# Side-chain swaps in a nanobody against a DUF4304 protein

The site on the DUF4304 domain-containing protein from Phytoactinopolyspora alkaliphila posed a problem of charge. It was largely helical and rich in aspartate and glutamate, whose carboxylates are costly to remove from water.

The target sequence was: MTDGIELVDEELARELIAQGYEKTGRHASKGFGDEVTCYSFMHVSVRVVRDRGQWFFEASPTNGVDWFDADLWHACLTNETPPVEPRASAAQAHLLTNDLADLTETAQEAPMATVERLRSLRRARSQQRIGLDVGEDNS

The starting nanobody (VHH) sequence was: QVQLVESGGGLVQAGGSLRLSCAASGITFSDYSMAWYRQDPGKQRALVARIHRKGATIYDDSVKGRFTISRDNAKNTVHLQMNSLKPEDTAVYYCNARNPATFVEYWGQGTQVTVSS

This is the structural model for those sequences.
């Protein structure tokens, strides 16, 4: 299946380089993350994970210690709640590309506050997903 | 020609309020992260509050809960609502615009805030 995900991945890579990120590695394995491509700028990291045909786009404000997906980052940057259902992988890559300069600025200026907010958003999203399942059972 | 023009400073009694405004011209305002900095005599400018292009805000701990930064992209303005003012808030306040993608940065000329006992 030739699709737009590879084009969007290439756009993200160009934007990362333009923002001063350095590619720090590309790893291929048969385990988790068939192919993992990493980029870093100071203590901010981005990874693109391709795993059995699925793509994950994540960034870390803590040099690869804590990772958060593009939906959480967008919610953090816009003061919105993340969607209960995850966006499609190509849409997440597009969001990360468009958010890249902003997430880099926020993570560099206030890395620990950024982690705290992203963790809070992730926890709230997980509770909403659980509550949605329970609510459907009760309705 | 880029201009950042601050207004709303002045003299106020402790416990009072002021609203600082900064009008920007000569930039595509929505491309800029906007901030207020303060400067005390003999010190470097220190961040008071920032509002990012997409709306997220950051506050210095000393003003959290008392100050609110906001932006109006239609009017090319950023505001700092300063409530429960203390004498320690006395400083020159500067408007700052920064493009996080290009690193271009501009400063206003500053507005004095003086809080009396």

Every structure and outcome here reflects a computed picture of the interface, not a laboratory measurement. A script chose the swaps, and each design was made from and compared with the incumbent, the best design so far. Numbering runs sequentially along each chain and follows no antibody scheme.

## p.His52Lys and p.Arg98Lys

The first design put lysine at two binder positions. His52 in CDR2 had packed against and hydrogen-bonded to target Glu105 and Thr106, while Arg98 in CDR3 had formed a salt bridge with Glu105. Predicted binding was far weaker, and no reliable pose emerged. Lysine may have lacked the hydrogen-bonding geometry of the planar groups it replaced, although neither swap was tested alone.

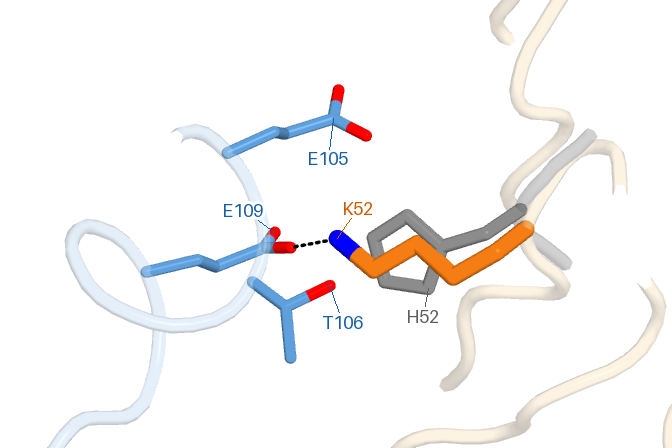
Binder p.His52Lys is shown with target Glu105, Thr106 and Glu109, with the old side chain gray, the new one orange and target residues blue. Here and below, any dashes link polar atoms that lie close in one sampled model; the description keeps to bonds found in a majority of the models.

## p.Arg50Tyr and p.Pro100Gly

These swaps replaced CDR2 Arg50, salt-bridged to target Glu109, and CDR3 Pro100, which rested on target Ala101 and Glu105. The predicted effect was strongly negative. The nanobody could not be placed with confidence, perhaps because it had lost a charge pair, loop rigidity or both.

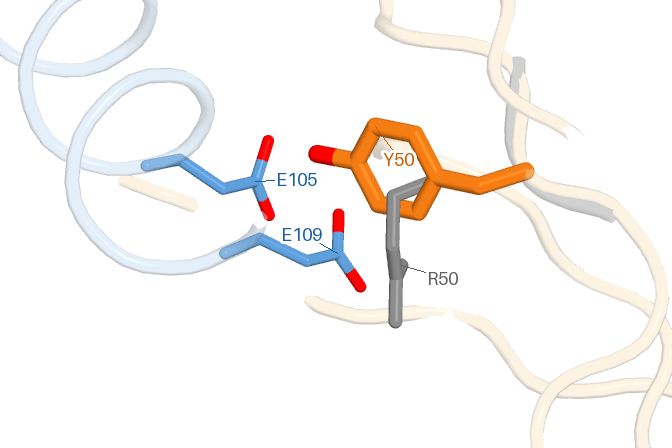
Binder p.Arg50Tyr is overlaid on the earlier pose beside target Glu105 and Glu109.

## p.Pro100Ser and p.Ala101Ser

Serine replaced both binder Pro100, which lay against target Ala101 and Glu105, and binder Ala101, which grazed target Gln19 and Ala101. This pair was computed to be highly unfavorable. No dependable pose remained, possibly because a more flexible, polar CDR3 fitted the helix poorly.

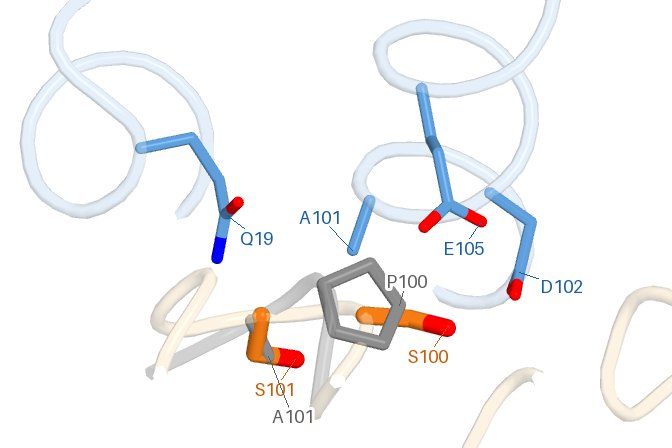
Binder p.Pro100Ser and p.Ala101Ser are overlaid on the earlier pose with target Gln19, Ala101, Asp102 and Glu105.

## p.Ser33Arg and p.Arg53Ser

Before these swaps, Ser33 in CDR1 hydrogen-bonded to target Glu105, and Arg53 in CDR2 formed a salt bridge with target Asp102. The design had much weaker predicted binding and an uncertain pose. Net charge was unchanged, which suggested that the placement of charge and bulk mattered.

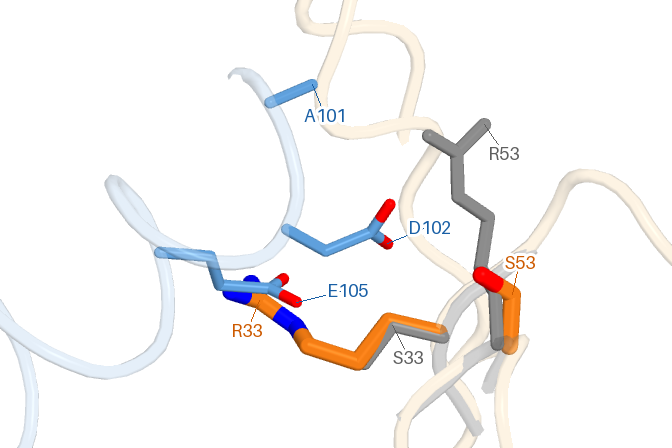
Binder p.Ser33Arg and p.Arg53Ser are overlaid on the earlier pose with target Ala101, Asp102 and Glu105.

## p.Lys54Gly

This swap removed the side chain of CDR2 Lys54, which had lain against target Leu77 and formed salt bridges with Asp99 and Asp102. Its predicted effect was sharply negative, leaving no trustworthy pose. The lost charge pairs were the likely cause, though glycine could also have loosened the loop.

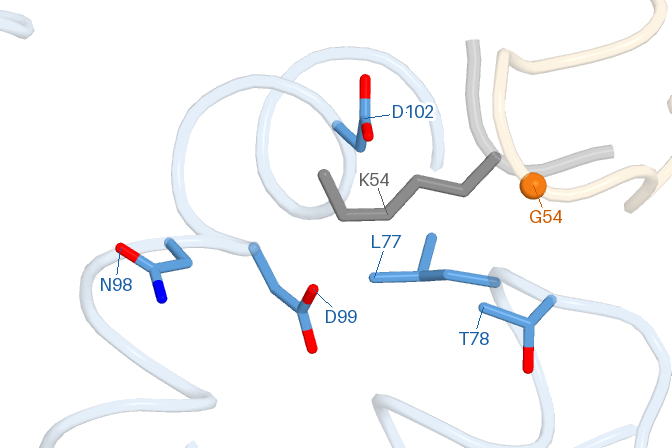
Binder p.Lys54Gly is shown with target Leu77, Asn98, Asp99 and Asp102.

## p.Ala101Val and p.Phe103Arg

Both replaced CDR3 residues had made only glancing contact, binder Ala101 with target Gln19 and Ala101, and binder Phe103 with Gln19. Predicted binding was stronger, and this design became the incumbent. Arg103 hydrogen-bonded to the backbone of target Gln19, whereas Val101 merely brushed target Ala101. The new bond was a plausible contributor, but the swaps were not separated.

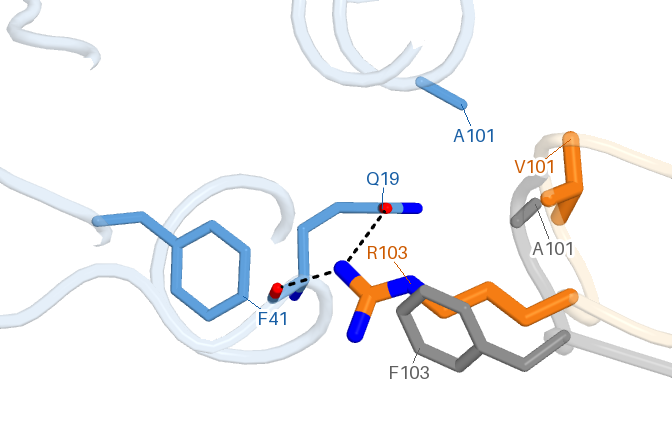
Binder p.Ala101Val and p.Phe103Arg are shown with target Gln19, Phe41 and Ala101.

## p.Arg50Gly and p.Val101Leu

This design altered binder Arg50, now salt-bridged to both target Glu105 and Glu109, and binder Val101, which scarcely reached target Ala101. The combination was computed to be very unfavorable. No credible pose was found, consistent with the loss of two salt bridges, although leucine may have contributed.

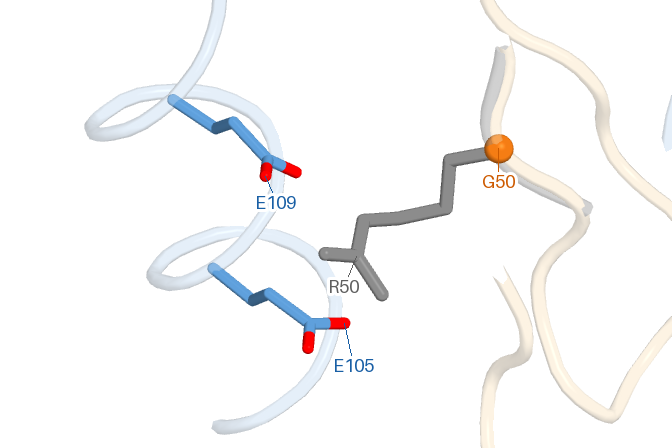
Binder p.Arg50Gly is overlaid on the earlier pose beside target Glu105 and Glu109.

## p.Ser33Ile and p.Pro100Ala

In the incumbent, binder Ser33 hydrogen-bonded to target Glu105, and binder Pro100 sat against target Ala101, Asp102 and Glu105. Swapping both made predicted binding far weaker and left the pose unresolved. Isoleucine lacks serine's hydroxyl and alanine lacks proline's constraining ring, so either loss could have been responsible.

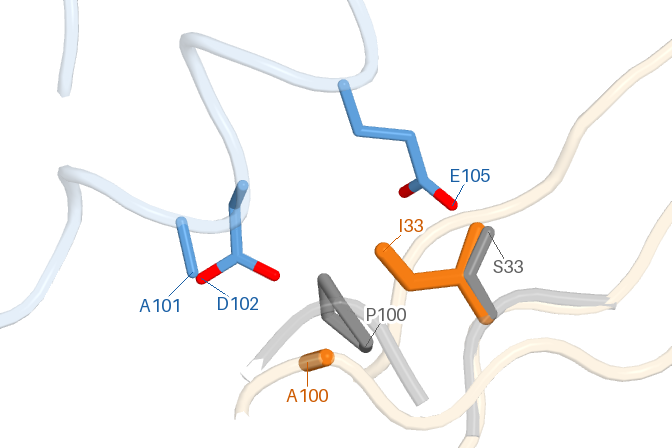
Binder p.Ser33Ile and p.Pro100Ala are overlaid on the earlier pose with target Ala101, Asp102 and Glu105.

## p.His52Arg

Arginine replaced binder His52, which at this stage hydrogen-bonded to target Asp102 and Thr106. The predicted effect was roughly neutral, so the incumbent stayed. Arg52 kept a bond to Thr106 and formed salt bridges with target Glu105 and Glu109, while binder Tyr37 lost its hydrogen bond to Glu109. Gains and losses may have cancelled, particularly since binder Arg50 already paired with both glutamates.

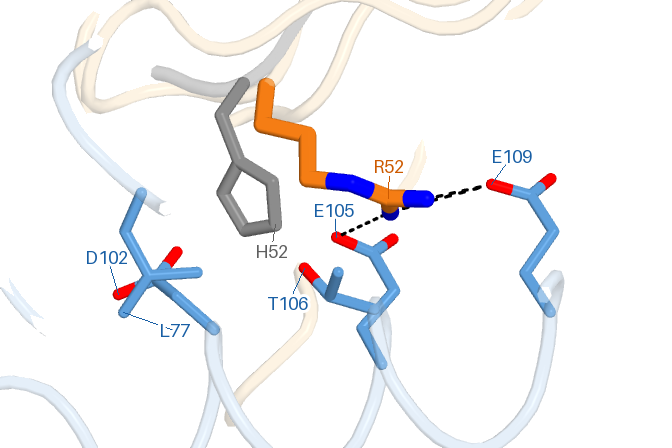
Binder p.His52Arg is shown with target Asp102, Glu105, Thr106 and Glu109.

## p.Ser33Lys and p.Lys54Arg

These swaps changed binder Ser33, hydrogen-bonded to target Glu105, and binder Lys54, which engaged target Thr78, Asp99, Asp102 and the Asn98 backbone. Much weaker predicted binding followed, without a reliable pose. Lysine may have been too long for position 33, or arginine may have fitted the surroundings of position 54 poorly despite keeping the charge.

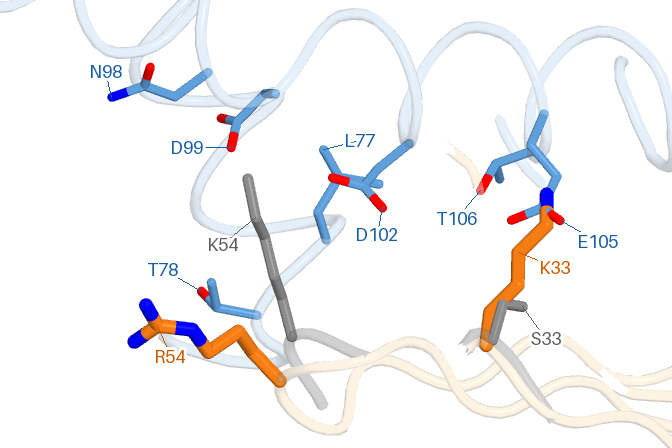
Binder p.Ser33Lys and p.Lys54Arg are overlaid on the earlier pose with target Thr78, Asn98, Asp99, Asp102 and Glu105.

## p.Ser33Trp and p.Arg50Leu

Hydrophobic residues replaced binder Ser33 and Arg50, polar partners of target Glu105 and, for Arg50, Glu109. The result was computed to be strongly unfavorable. Trp33 hydrogen-bonded to target Asp102 and lay across Asp102, Glu105 and Thr106, but Leu50 hardly reached Glu109. Binder Arg98 and Arg103 gained salt bridges, while binder Leu47 and Lys54 lost packing contacts. The rearranged interface apparently did not make up for what was removed.

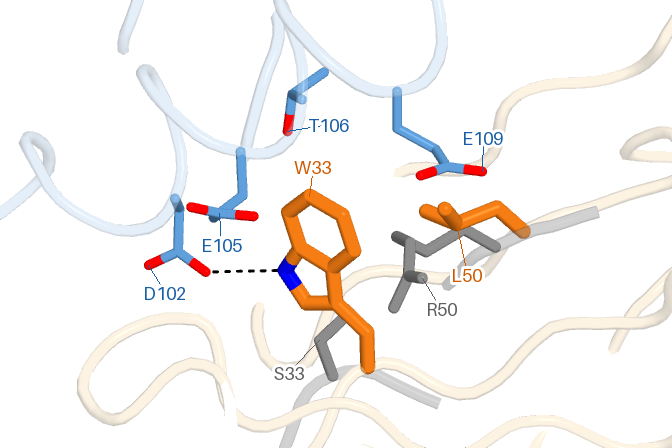
Binder p.Ser33Trp and p.Arg50Leu are shown with target Asp102, Glu105, Thr106 and Glu109.

## p.Thr28Ile and p.Arg98Tyr

Of the residues swapped here, CDR1 Thr28 had no persistent target contact, and CDR3 Arg98 had packed against and salt-bridged to target Glu105. The predicted effect was positive, and both swaps were carried forward. Tyr98 still lay against Glu105, Ile28 made no steady contact, and binder Tyr37 lost its hydrogen bond to target Glu109. These contacts did not explain the gain, but the salt bridge from position 98 appeared dispensable.

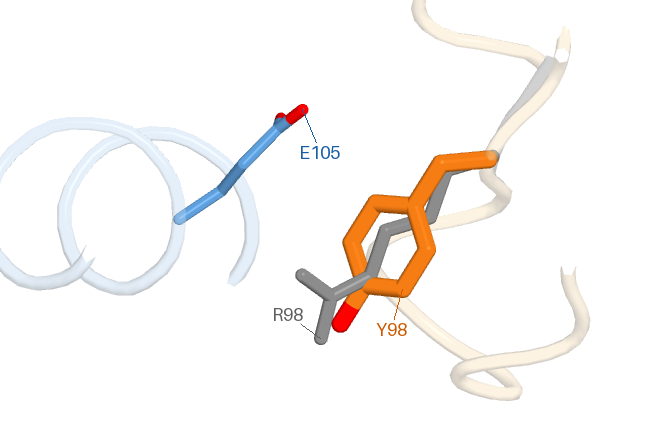
Binder p.Arg98Tyr is shown with target Glu105.

## p.Ala56Ile and p.Val101Phe

This design enlarged CDR2 Ala56, which touched target Leu77 and shared a backbone hydrogen bond with it, and CDR3 Val101, which skimmed target Ala101. Predicted binding became far weaker, and no pose could be trusted. Either the β-branched isoleucine or the bulky phenylalanine may have been hard to accommodate.

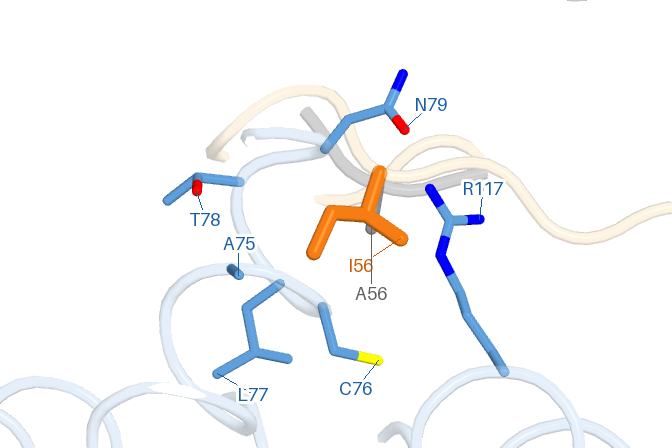
Binder p.Ala56Ile is overlaid on the earlier pose with target Cys76, Leu77, Asn79 and Arg117.

## p.Ala56Leu

Leucine alone replaced binder Ala56, whose target partner had been Leu77. The swap was computed to be favorable and entered the incumbent. Leu56 kept the backbone bond and nestled against target Cys76, Leu77, Thr106 and Arg117. This broader packing probably outweighed the lost hydrogen bond between binder His52 and target Thr106.

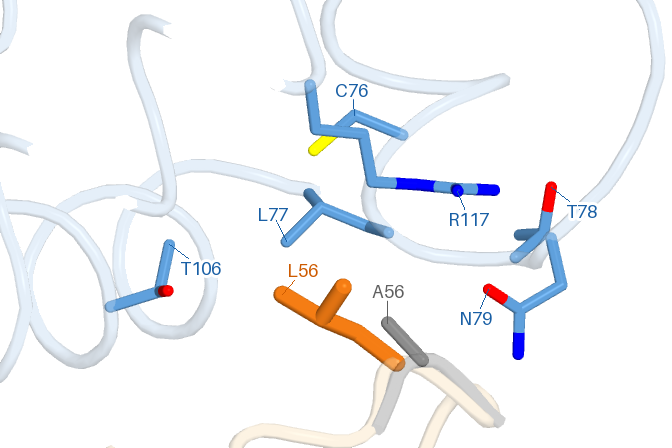
Binder p.Ala56Leu is shown with target Cys76, Leu77, Thr106 and Arg117.

## p.Tyr98Asn and p.Arg103Glu

These swaps replaced binder Tyr98, which leaned on target Glu105, and binder Arg103, which bonded to the target Gln19 backbone and now also touched Phe41. The predicted effect was negative, and the incumbent was kept. Binder Asn98 hydrogen-bonded to Glu105, but Glu103 had no lasting target contact. Lost packing, the lost backbone bond or added negative charge near an acidic surface could each have contributed.

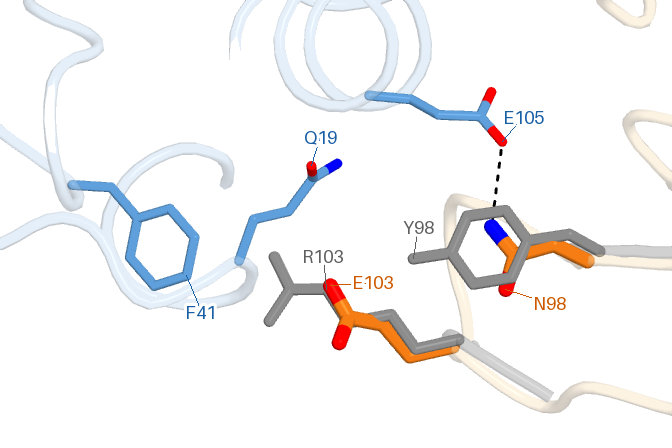
Binder p.Tyr98Asn and p.Arg103Glu are shown with target Gln19, Phe41 and Glu105.

## The design with p.Thr28Ile, p.Ala56Leu, p.Arg98Tyr, p.Ala101Val and p.Phe103Arg

The best design overall carried these five swaps. Its interface was modelled with confidence, and its predicted binding was far stronger than that of the starting nanobody.

Its sequence was: QVQLVESGGGLVQAGGSLRLSCAASGIIFSDYSMAWYRQDPGKQRALVARIHRKGLTIYDDSVKGRFTISRDNAKNTVHLQMNSLKPEDTAVYYCNAYNPVTRVEYWGQGTQVTVSS

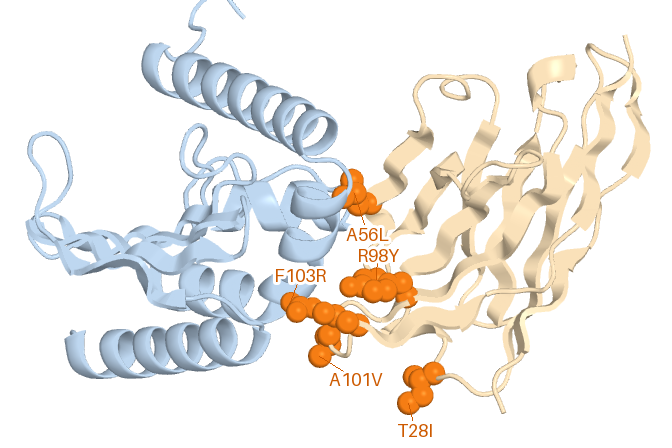
The whole final complex is shown with the target pale blue, the binder pale orange and side chains that differ from the start as orange spheres.

The predictions favored a basic CDR2 matched to the target's acidic helical surface. Binder Arg50 paired with target Glu105 and Glu109, Arg53 with Asp102, and Lys54 with Asp99 and Asp102, although only Lys54 among these was tested alone. Around target Glu105, the favored binder residues were a small polar Ser33, histidine or arginine at 52, an aromatic Tyr98 and a rigid Pro100. Beyond that core, the predictions favored leucine at binder position 56 for packing and, alongside Val101, arginine at 103 to reach the target backbone.

Designs that stripped positive charge from CDR2, enlarged Ser33 or replaced Pro100 all had far weaker predicted binding, though the last two changes always came with another swap. Extra positive charge was not sufficient in itself, and the predictions appeared to favor it only where it found a suitable partner.